An aspartate in a glycine-rich loop stands out at this site, where side chains from both antibody chains gather around it in the starting design. The target is the PknH-like extracellular domain-containing protein of Mycolicibacterium insubricum, possibly just one domain of it, and the binder is an antibody Fv. None of these binders has been made or tested, so all structures and binding effects are predictions.

Target sequence: MAALLPSAAEAADVAHTGPLGAPRTYTTLPAAVAGPSSPACTTTLMVGGGYGNKQTDVRGEAMAEGIGDTPSTVDVAVVRFDDRAGAQTFLDSVTASWAECSGKMITFAGDTVNWVAGPPKMTYGVHTVTRAKEGGQGFGCARAISVHANLVVDVISCNSDRTIVGRRSAQLVSFVLNRI

Starting design: VH: QVQLQQSDAELVKPGASVKISCKASGYTIIFDFIHWVKQKPEQGLEWIGYILPLRGITKYNEKFKGKATLTADKSSSTAYMQLNSLTSEDSAVYFCKMTLRSYWGQGTTLTVSS VL: DIVMTQSQKFMSTSLGNRVSVTCKASQNVGNYVAWFQQKPGQSPKTLIYSASTRNSGVPDRFTGSGSGTDFTLTINNVQSEDLAEYFCQQYYTTPKTFGGGTKLEIK

Predicted complex (target, then binder):
Amino acid sequence: MAALLPSAAEAADVAHTGPLGAPRTYTTLPAAVAGPSSPACTTTLMVGGGYGNKQTDVRGEAMAEGIGDTPSTVDVAVVRFDDRAGAQTFLDSVTASWAECSGKMITFAGDTVNWVAGPPKMTYGVHTVTRAKEGGQGFGCARAISVHANLVVDVISCNSDRTIVGRRSAQLVSFVLNRI
Amino acid sequence: QVQLQQSDAELVKPGASVKISCKASGYTIIFDFIHWVKQKPEQGLEWIGYILPLRGITKYNEKFKGKATLTADKSSSTAYMQLNSLTSEDSAVYFCKMTLRSYWGQGTTLTVSS
Amino acid sequence: DIVMTQSQKFMSTSLGNRVSVTCKASQNVGNYVAWFQQKPGQSPKTLIYSASTRNSGVPDRFTGSGSGTDFTLTINNVQSEDLAEYFCQQYYTTPKTFGGGTKLEIK
């Protein structure tokens, strides 16, 4: 599974970012971020959102550019389930959650800066959702997810230009799928 | 409403370490970059590096690798910078900031004196 | 490292005048330039980013211009509260680097 993850150079080439720093790898999904105003919106925030306890293995990596005040970021994971049905159930649940979150403002307790979730869509054949930072002057992130057999490929990318993050995330998913 | 409150001024001896804090109020730091900047008296500004608390991603100015260590506590919305093996060259005001469009902390004065 | 040069360390002007602070990058940085204002005893504040975009809450009398290697911060109708030091910064490549600063004095 770790061999499916892009190198920093491969990720930068595929996503058309500037040079990315050395990946920070992980084998466990991050803890859910507490406190979003709508629980459904948790699935828009980060790679680990929407998983239960059915996954059997995780290999992921996170990278960022050295350039800019709010550099591009890339988070890529491959998550194994026992079978295809488990992986597909996860995808169906997350995309339903994205549909519920669509158009909603995402707020956190004690936070005066909000995010707005966009509608779920297909980008290059990959399920995607974008969120934009209120007052962030174009900053946004996109999560992209696909299933192949019992594997989930799960990507989020962020940039100061939210109009490109959907494409970037989908292209990284496709890169990993082509290696399976 | 968004404020970055830095820890108090420090007077320390050469060779010691110090940990400077930067606490956000009215804002959750988990999804943003926290940058650190050094300003020596009567001199310009130097960028130290950043941390993205969500995944603990850091980037350092090569000049500060080994000198500075950036960490964050997502649950308390607090970023930290530890400075090691202090010398008189480390005496400066240190600032945290979120982004170009966000707020700066008030600064923390570090004095390294024998 | 990219060197950002502010050739004038000090500038004097009168209320209501127009002043221009210049900054030159040692190589092409596109529009990845910011301008900061630092008043005595205070932390810096962002005035301009992306060479010409004003930060939220910054008065219209502050304008940024330039691209590539030559950048200018222009202050029109100078006010007493504009007494400060002004820094440019490139954030095109690592490490991010600042100009040496220009202190604006008001006669």

The prefixes H: and L: mark the binder's heavy and light chains, and residues without a prefix belong to the target. Numbering is sequential along each chain, not by an antibody scheme. Each candidate is made from and compared with the running best, initially the starting design.

## Candidate 1: Asparagines by the aspartate

Problem: What does H:L100->N + L:K96->N do? H:L100 rests on D69 and hydrogen-bonds to it through its backbone, while L:K96 salt-bridges D69 and bonds to the G68 backbone.

Solution: Predicted binding is essentially unchanged, and the running best stays. Neither asparagine can be placed reliably, so contacts do not explain why losing the charge is tolerated.

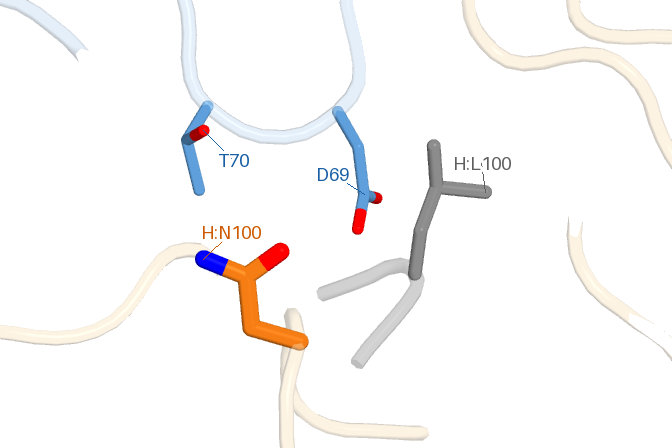
H:L100->N beside D69 and T70, with the old side chain gray, the new one orange and target residues blue. Dashes in these pictures mark polar contacts in a single prediction; only those that persist from model to model count as bonds in the text.

## Candidate 2: Two polar contacts

Problem: H:D32 forms a salt bridge with K133, and L:T94 hydrogen-bonds to the G66 backbone. How does H:D32->I + L:T94->N fare?

Solution: Computed binding holds about level, and the mutations are not kept. The new geometry is uncertain, but the salt bridge appears dispensable here.

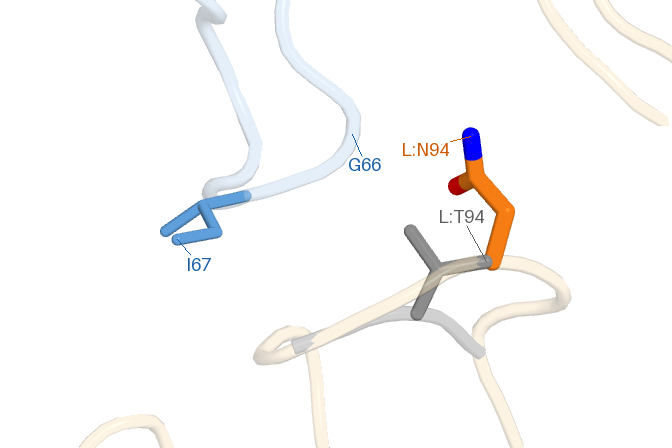
L:T94->N near G66 and I67.

## Candidate 3: Serine and histidine in CDR-H1

Problem: What follows from H:T28->S + H:F33->H? H:T28 grazes F108 and D111, and H:F33 lies against T70 and P71.

Solution: The pair is predicted to diminish binding. No dependable structure emerges, though polar histidine may cover the proline less well than phenylalanine does.

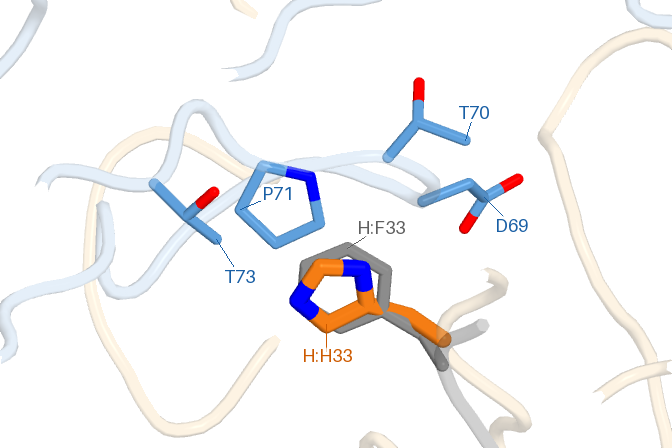
H:F33->H with D69, T70, P71 and T73.

## Candidate 4: Aspartate and arginine

Problem: H:T28 sits at the edge of F108 and D111, while L:K96 engages G68 and D69. What happens with H:T28->D + L:K96->R?

Solution: Computed binding goes down, with the new contacts unresolved. The aspartate might repel D111, or arginine's branched, charged tip might fit the loop poorly.

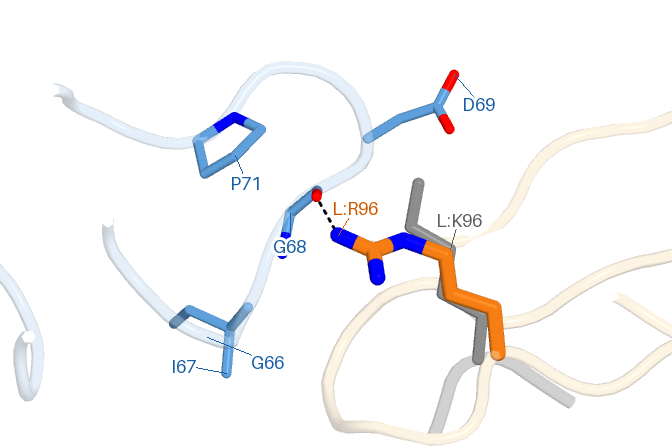
L:K96->R beside G66, I67, G68, D69 and P71.

## Candidate 5: Both CDR3 loops

Problem: How does H:L100->H + L:T93->V compare? H:L100 makes packing and backbone contact with D69, and L:T93 only brushes I67.

Solution: This is expected to reduce affinity. Neither new side chain has a trustworthy position. Since asparagine at H:100 is tolerated in candidate 1, histidine's shape or the valine seems a likelier cause than simply losing leucine.

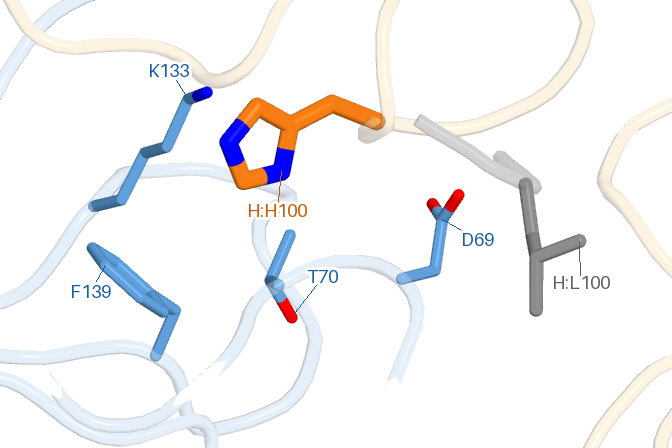
H:L100->H, laid onto the earlier design's pose, with D69, T70, K133 and F139.

## Candidate 6: Exchanging aromatic rings

Problem: H:Y50 bonds to the E65 backbone and leans on P71. L:Y91 covers G68 and shares a backbone hydrogen bond with it. What does H:Y50->W + L:Y91->F bring?

Solution: Predicted binding is about the same, so the running best stands. H:W50 meets A64 and P71, while L:F91 keeps the G68 contacts and adds D69. Elsewhere packing grows, but the H:D32 salt bridge and the hydrogen bonds from H:H35 and H:L100 to D69 disappear, plausibly cancelling the gain.

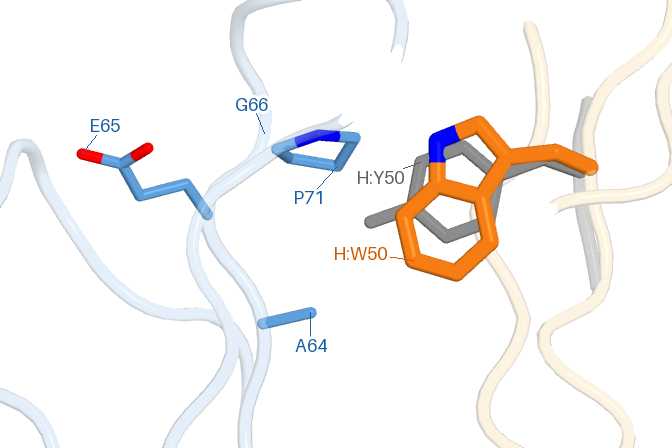
H:Y50->W among A64, E65, G66 and P71.

## Candidate 7: The CDR-H1 aromatics

Problem: What is the effect of H:Y27->F + H:F33->M? H:Y27 touches V113 and hydrogen-bonds to K133 and, backbone to backbone, G110. H:F33 covers T70 and P71.

Solution: Predicted binding is reduced. Without a reliable model, both the missing hydroxyl at H:27 and the missing flat ring at H:33 remain possible causes.

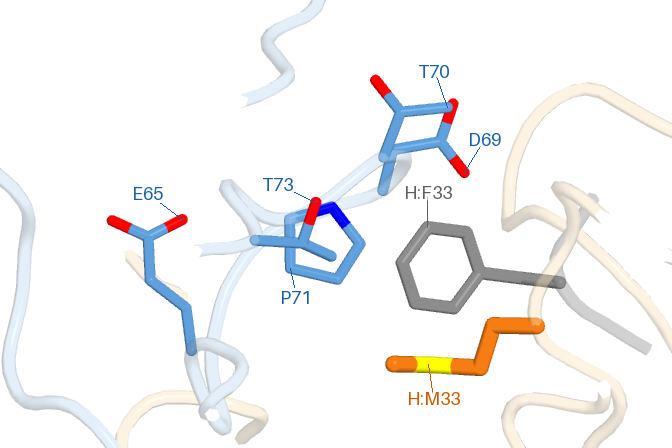
H:F33->M near T70, P71 and T73.

## Candidate 8: Shorter side chains

Problem: H:I57 rests on A62 and A64, and H:K97 pairs its charge with D69. What comes of H:I57->V + H:K97->N?

Solution: These mutations are predicted to diminish binding. The pose is unclear, but asparagine cannot supply the salt bridge, and valine may fall short of the alanines.

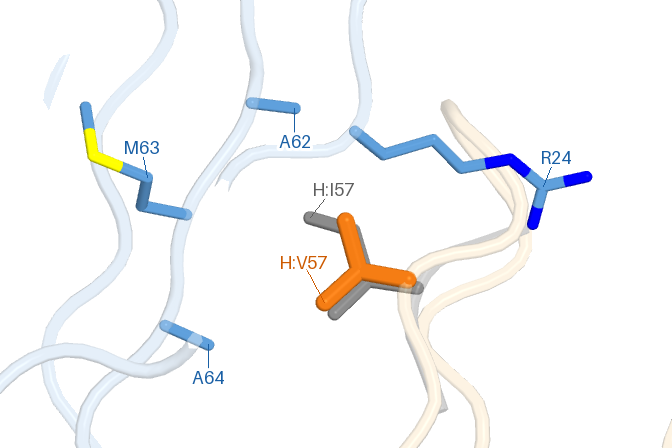
H:I57->V with R24, A62, M63 and A64.

## Candidate 9: An acid and an isomer

Problem: What does H:F31->D + H:I57->L do? H:F31 lies against hydrophobic V33 and F108, and H:I57 against A62 and A64.

Solution: Computed binding goes up, and both mutations enter the running best. H:D31 salt-bridges R131 and meets F139, C141 and C158, while H:L57 contacts A62 and M63. H:T28 and H:I30 now cover F108, although some contacts vanish, including the bond from H:Y50 to E65. The new charge pair probably helps, but its effect is not separated from the leucine's.

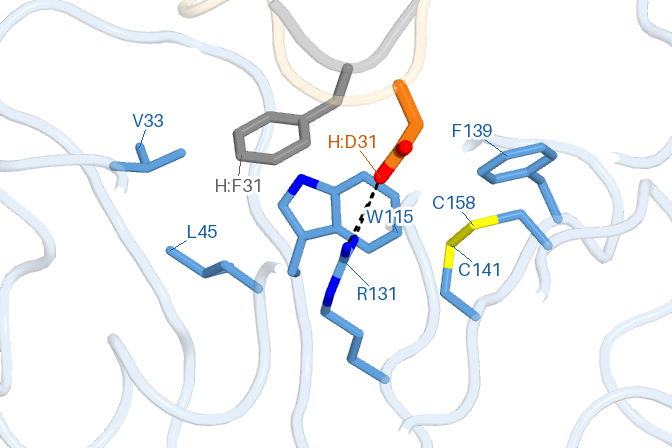
H:F31->D among V33, R131, F139, C141 and C158.

## Candidate 10: One smaller, one larger

Problem: H:D32 pairs with K133, and L:Y91 bonds to the G68 backbone while touching G68 and D69. How does H:D32->S + L:Y91->W fare?

Solution: Predicted binding is sharply reduced, and no pose is convincing. Because candidate 2 tolerates losing H:D32, tryptophan crowding the loop is the stronger suspect.

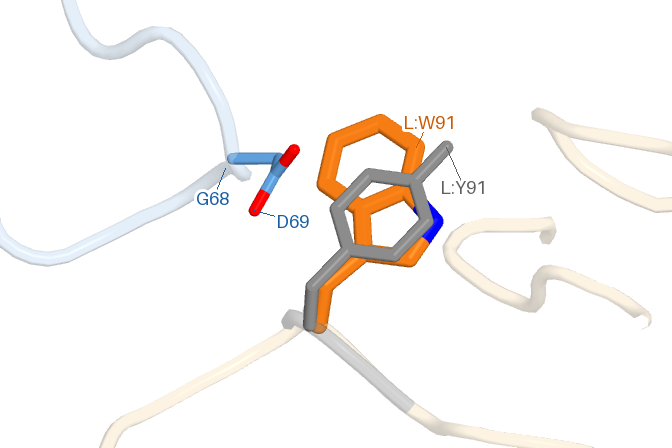
L:Y91->W, laid onto the earlier design's pose, beside G68 and D69.

## Candidate 11: A methyl and a hydroxyl

Problem: What follows from H:G26->A + H:F33->Y? The H:G26 backbone hydrogen-bonds to T112, and H:F33 spans T70, P71 and T73.

Solution: The combination is expected to reduce affinity. H:A26 only skims G110, D111 and T112, though H:Q1 picks up a bond to T112. H:Y33 keeps T70 and P71 and bonds to the P71 backbone, but leaves T73. Losing glycine's close approach or the T73 packing may outweigh the new bonds.

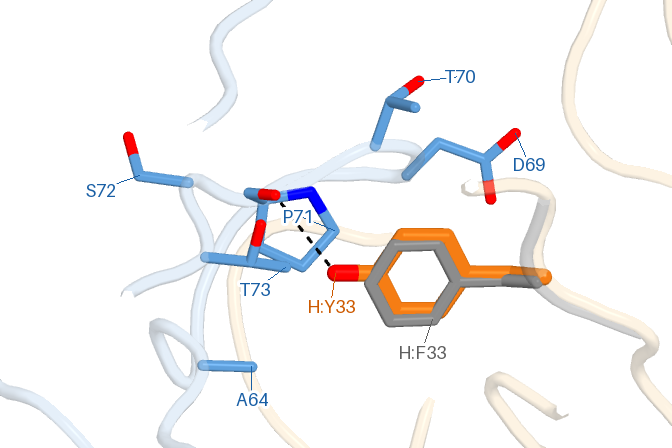
H:F33->Y beside T70, P71, S72 and T73.

## Candidate 12: Tryptophan at H:30

Problem: H:I30 nestles against F108 and W115. What happens with H:I30->W alone?

Solution: Computed binding goes down steeply. The tryptophan's placement is uncertain, but this single change suggests too little room for a double ring, even among aromatic neighbours.

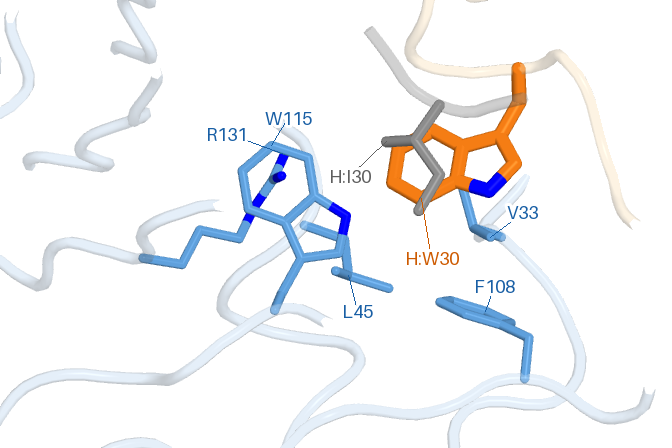
H:I30->W with V33, L45, F108, W115 and R131.

## Candidate 13: Threonine and phenylalanine

Problem: How does H:D31->T + H:Y50->F compare? H:D31 pairs with R131 and touches F139, C141 and C158, while H:Y50 now hardly reaches A64 and E65.

Solution: The pair is predicted to diminish binding greatly. There is no firm structure, but given how little H:Y50 touches, losing the charge opposite R131 is the likelier reason.

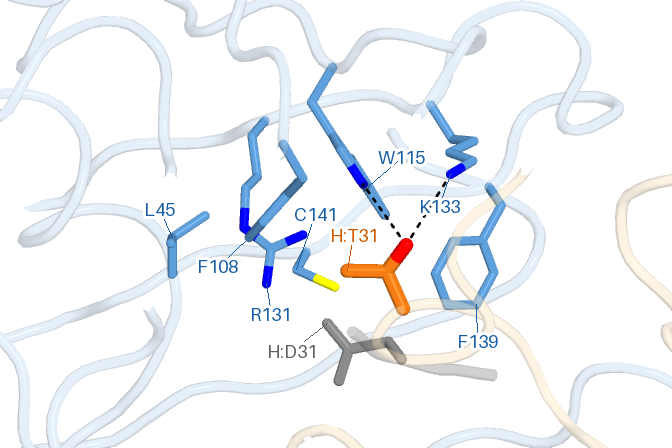
H:D31->T near W115, R131, F139 and C141.

## Candidate 14: Two tyrosines

Problem: H:Y27 lies on V113 and K133, bonding to K133 and, through its backbone, D111. L:Y92 rests on I67. What does H:Y27->S + L:Y92->Q do?

Solution: Predicted binding is reduced. The replacements cannot be located with confidence, but both presumably offer less nonpolar surface to V113 and I67.

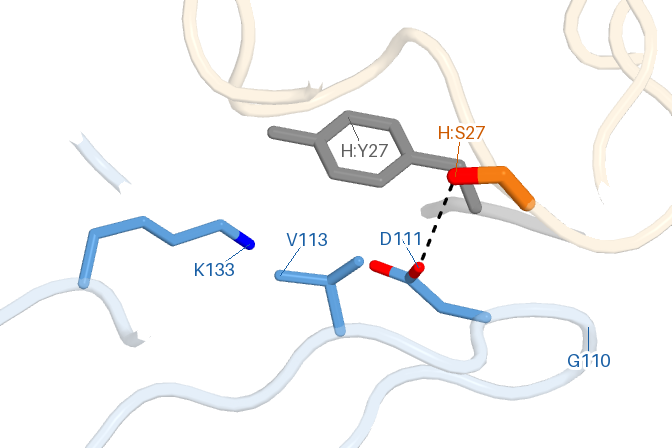
H:Y27->S with G110, D111, V113 and K133.

## Candidate 15: Glutamate and serine

Problem: What comes of H:G56->E + H:T99->S? H:G56 hydrogen-bonds to R24 through its backbone, and H:T99 lightly touches D69 and T70.

Solution: This is expected to enhance affinity, and both mutations are carried forward. H:E56 lies along R24 and salt-bridges it, while H:S99 settles against D69. H:R55 loses its backbone bond to R24 but also its closeness to the like-charged R131. Better charge matching is a plausible cause, though serine may contribute.

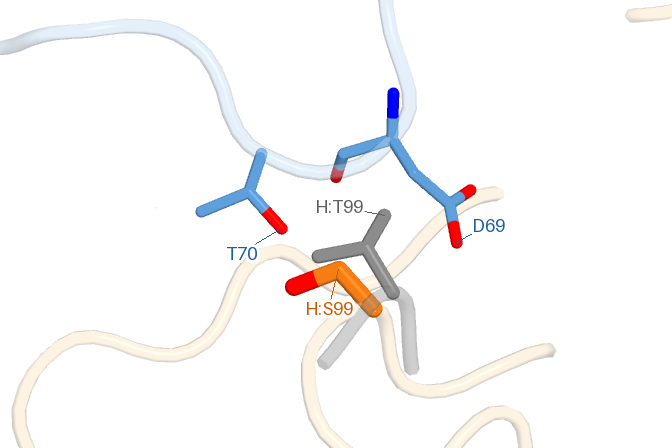
H:T99->S beside D69 and T70.

## Candidate 16: Trimming CDR-L3

Problem: L:Y91 now simply rests on G68, and L:T93 grazes I67. What is the effect of L:Y91->F + L:T93->S?

Solution: Predicted binding is improved, making this the running best. L:F91 regains the backbone bond to G68 and covers G68 and D69, while L:S93 brushes G66. L:Y32 also reaches I67, and L:K96 bonds to the G66 backbone. The loops seem to seat more closely, but L:F91 also appears in the neutral candidate 6, so it cannot take sole credit.

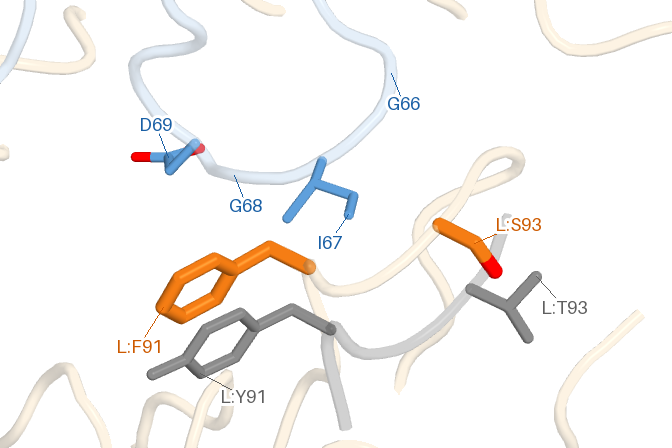
L:Y91->F + L:T93->S along G66, I67, G68 and D69.

## Candidate 17: Tyrosine at L:96

Problem: L:K96 now hydrogen-bonds to the backbones of G66 and G68. How does L:K96->Y fare?

Solution: This mutation is predicted to boost binding greatly and joins the running best. L:Y96 keeps a bond to the G68 backbone and also packs against that glycine. H:H35 gains packing on D69, while H:R101 loses a bond to G135. With lysine no longer salt-bridging D69, a ring that both covers and hydrogen-bonds exposed backbone probably suits this spot better than a charge.

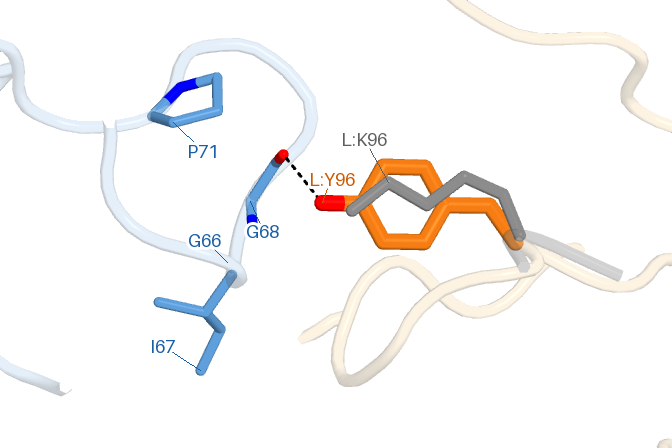
L:K96->Y with G66, I67, G68 and P71.

## What the predictions favor

The overall best is candidate 17, with predicted binding far above the start. It carries H:F31->D + H:G56->E + H:I57->L + H:T99->S + L:Y91->F + L:T93->S + L:K96->Y.

Final design: VH: QVQLQQSDAELVKPGASVKISCKASGYTIIDDFIHWVKQKPEQGLEWIGYILPLRELTKYNEKFKGKATLTADKSSSTAYMQLNSLTSEDSAVYFCKMSLRSYWGQGTTLTVSS VL: DIVMTQSQKFMSTSLGNRVSVTCKASQNVGNYVAWFQQKPGQSPKTLIYSASTRNSGVPDRFTGSGSGTDFTLTINNVQSEDLAEYFCQQFYSTPYTFGGGTKLEIK

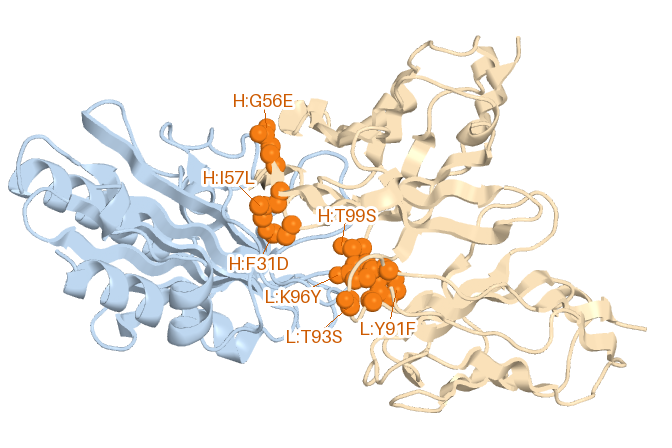
The whole final complex, with the target pale blue, the binder pale orange and side chains that differ from the start as orange spheres.

Around the target loop from G66 to P71, the predictions favor aromatic cover. L:Y96 on G68 has the clearest support, as the only gain isolated by a single mutation. L:F91 also covers G68, L:Y32 and L:Y92 meet I67, and H:F33 spans T70, P71 and T73. H:K97 and H:H35 hold D69, while the small H:S99 bonds to T70 in the final model.

Opposite the target's basic residues, the predictions favor acids: H:D31 for R131 and H:E56 for R24, each introduced alongside another mutation. H:D32 pairs with K133 but seems less necessary, and H:R55 supplies a positive charge for D75. Aliphatic H:I30 and H:L57 meet nonpolar surface at F108 and at A62 and M63, while H:G26 and H:Y27 lie along D111 to V113.

The predictions argue most clearly against tryptophan at H:30. On the weaker evidence of paired mutations, they also discourage tryptophan at L:91, removing the charges at H:31 or H:97, and replacing H:G26, H:Y27 or H:F33.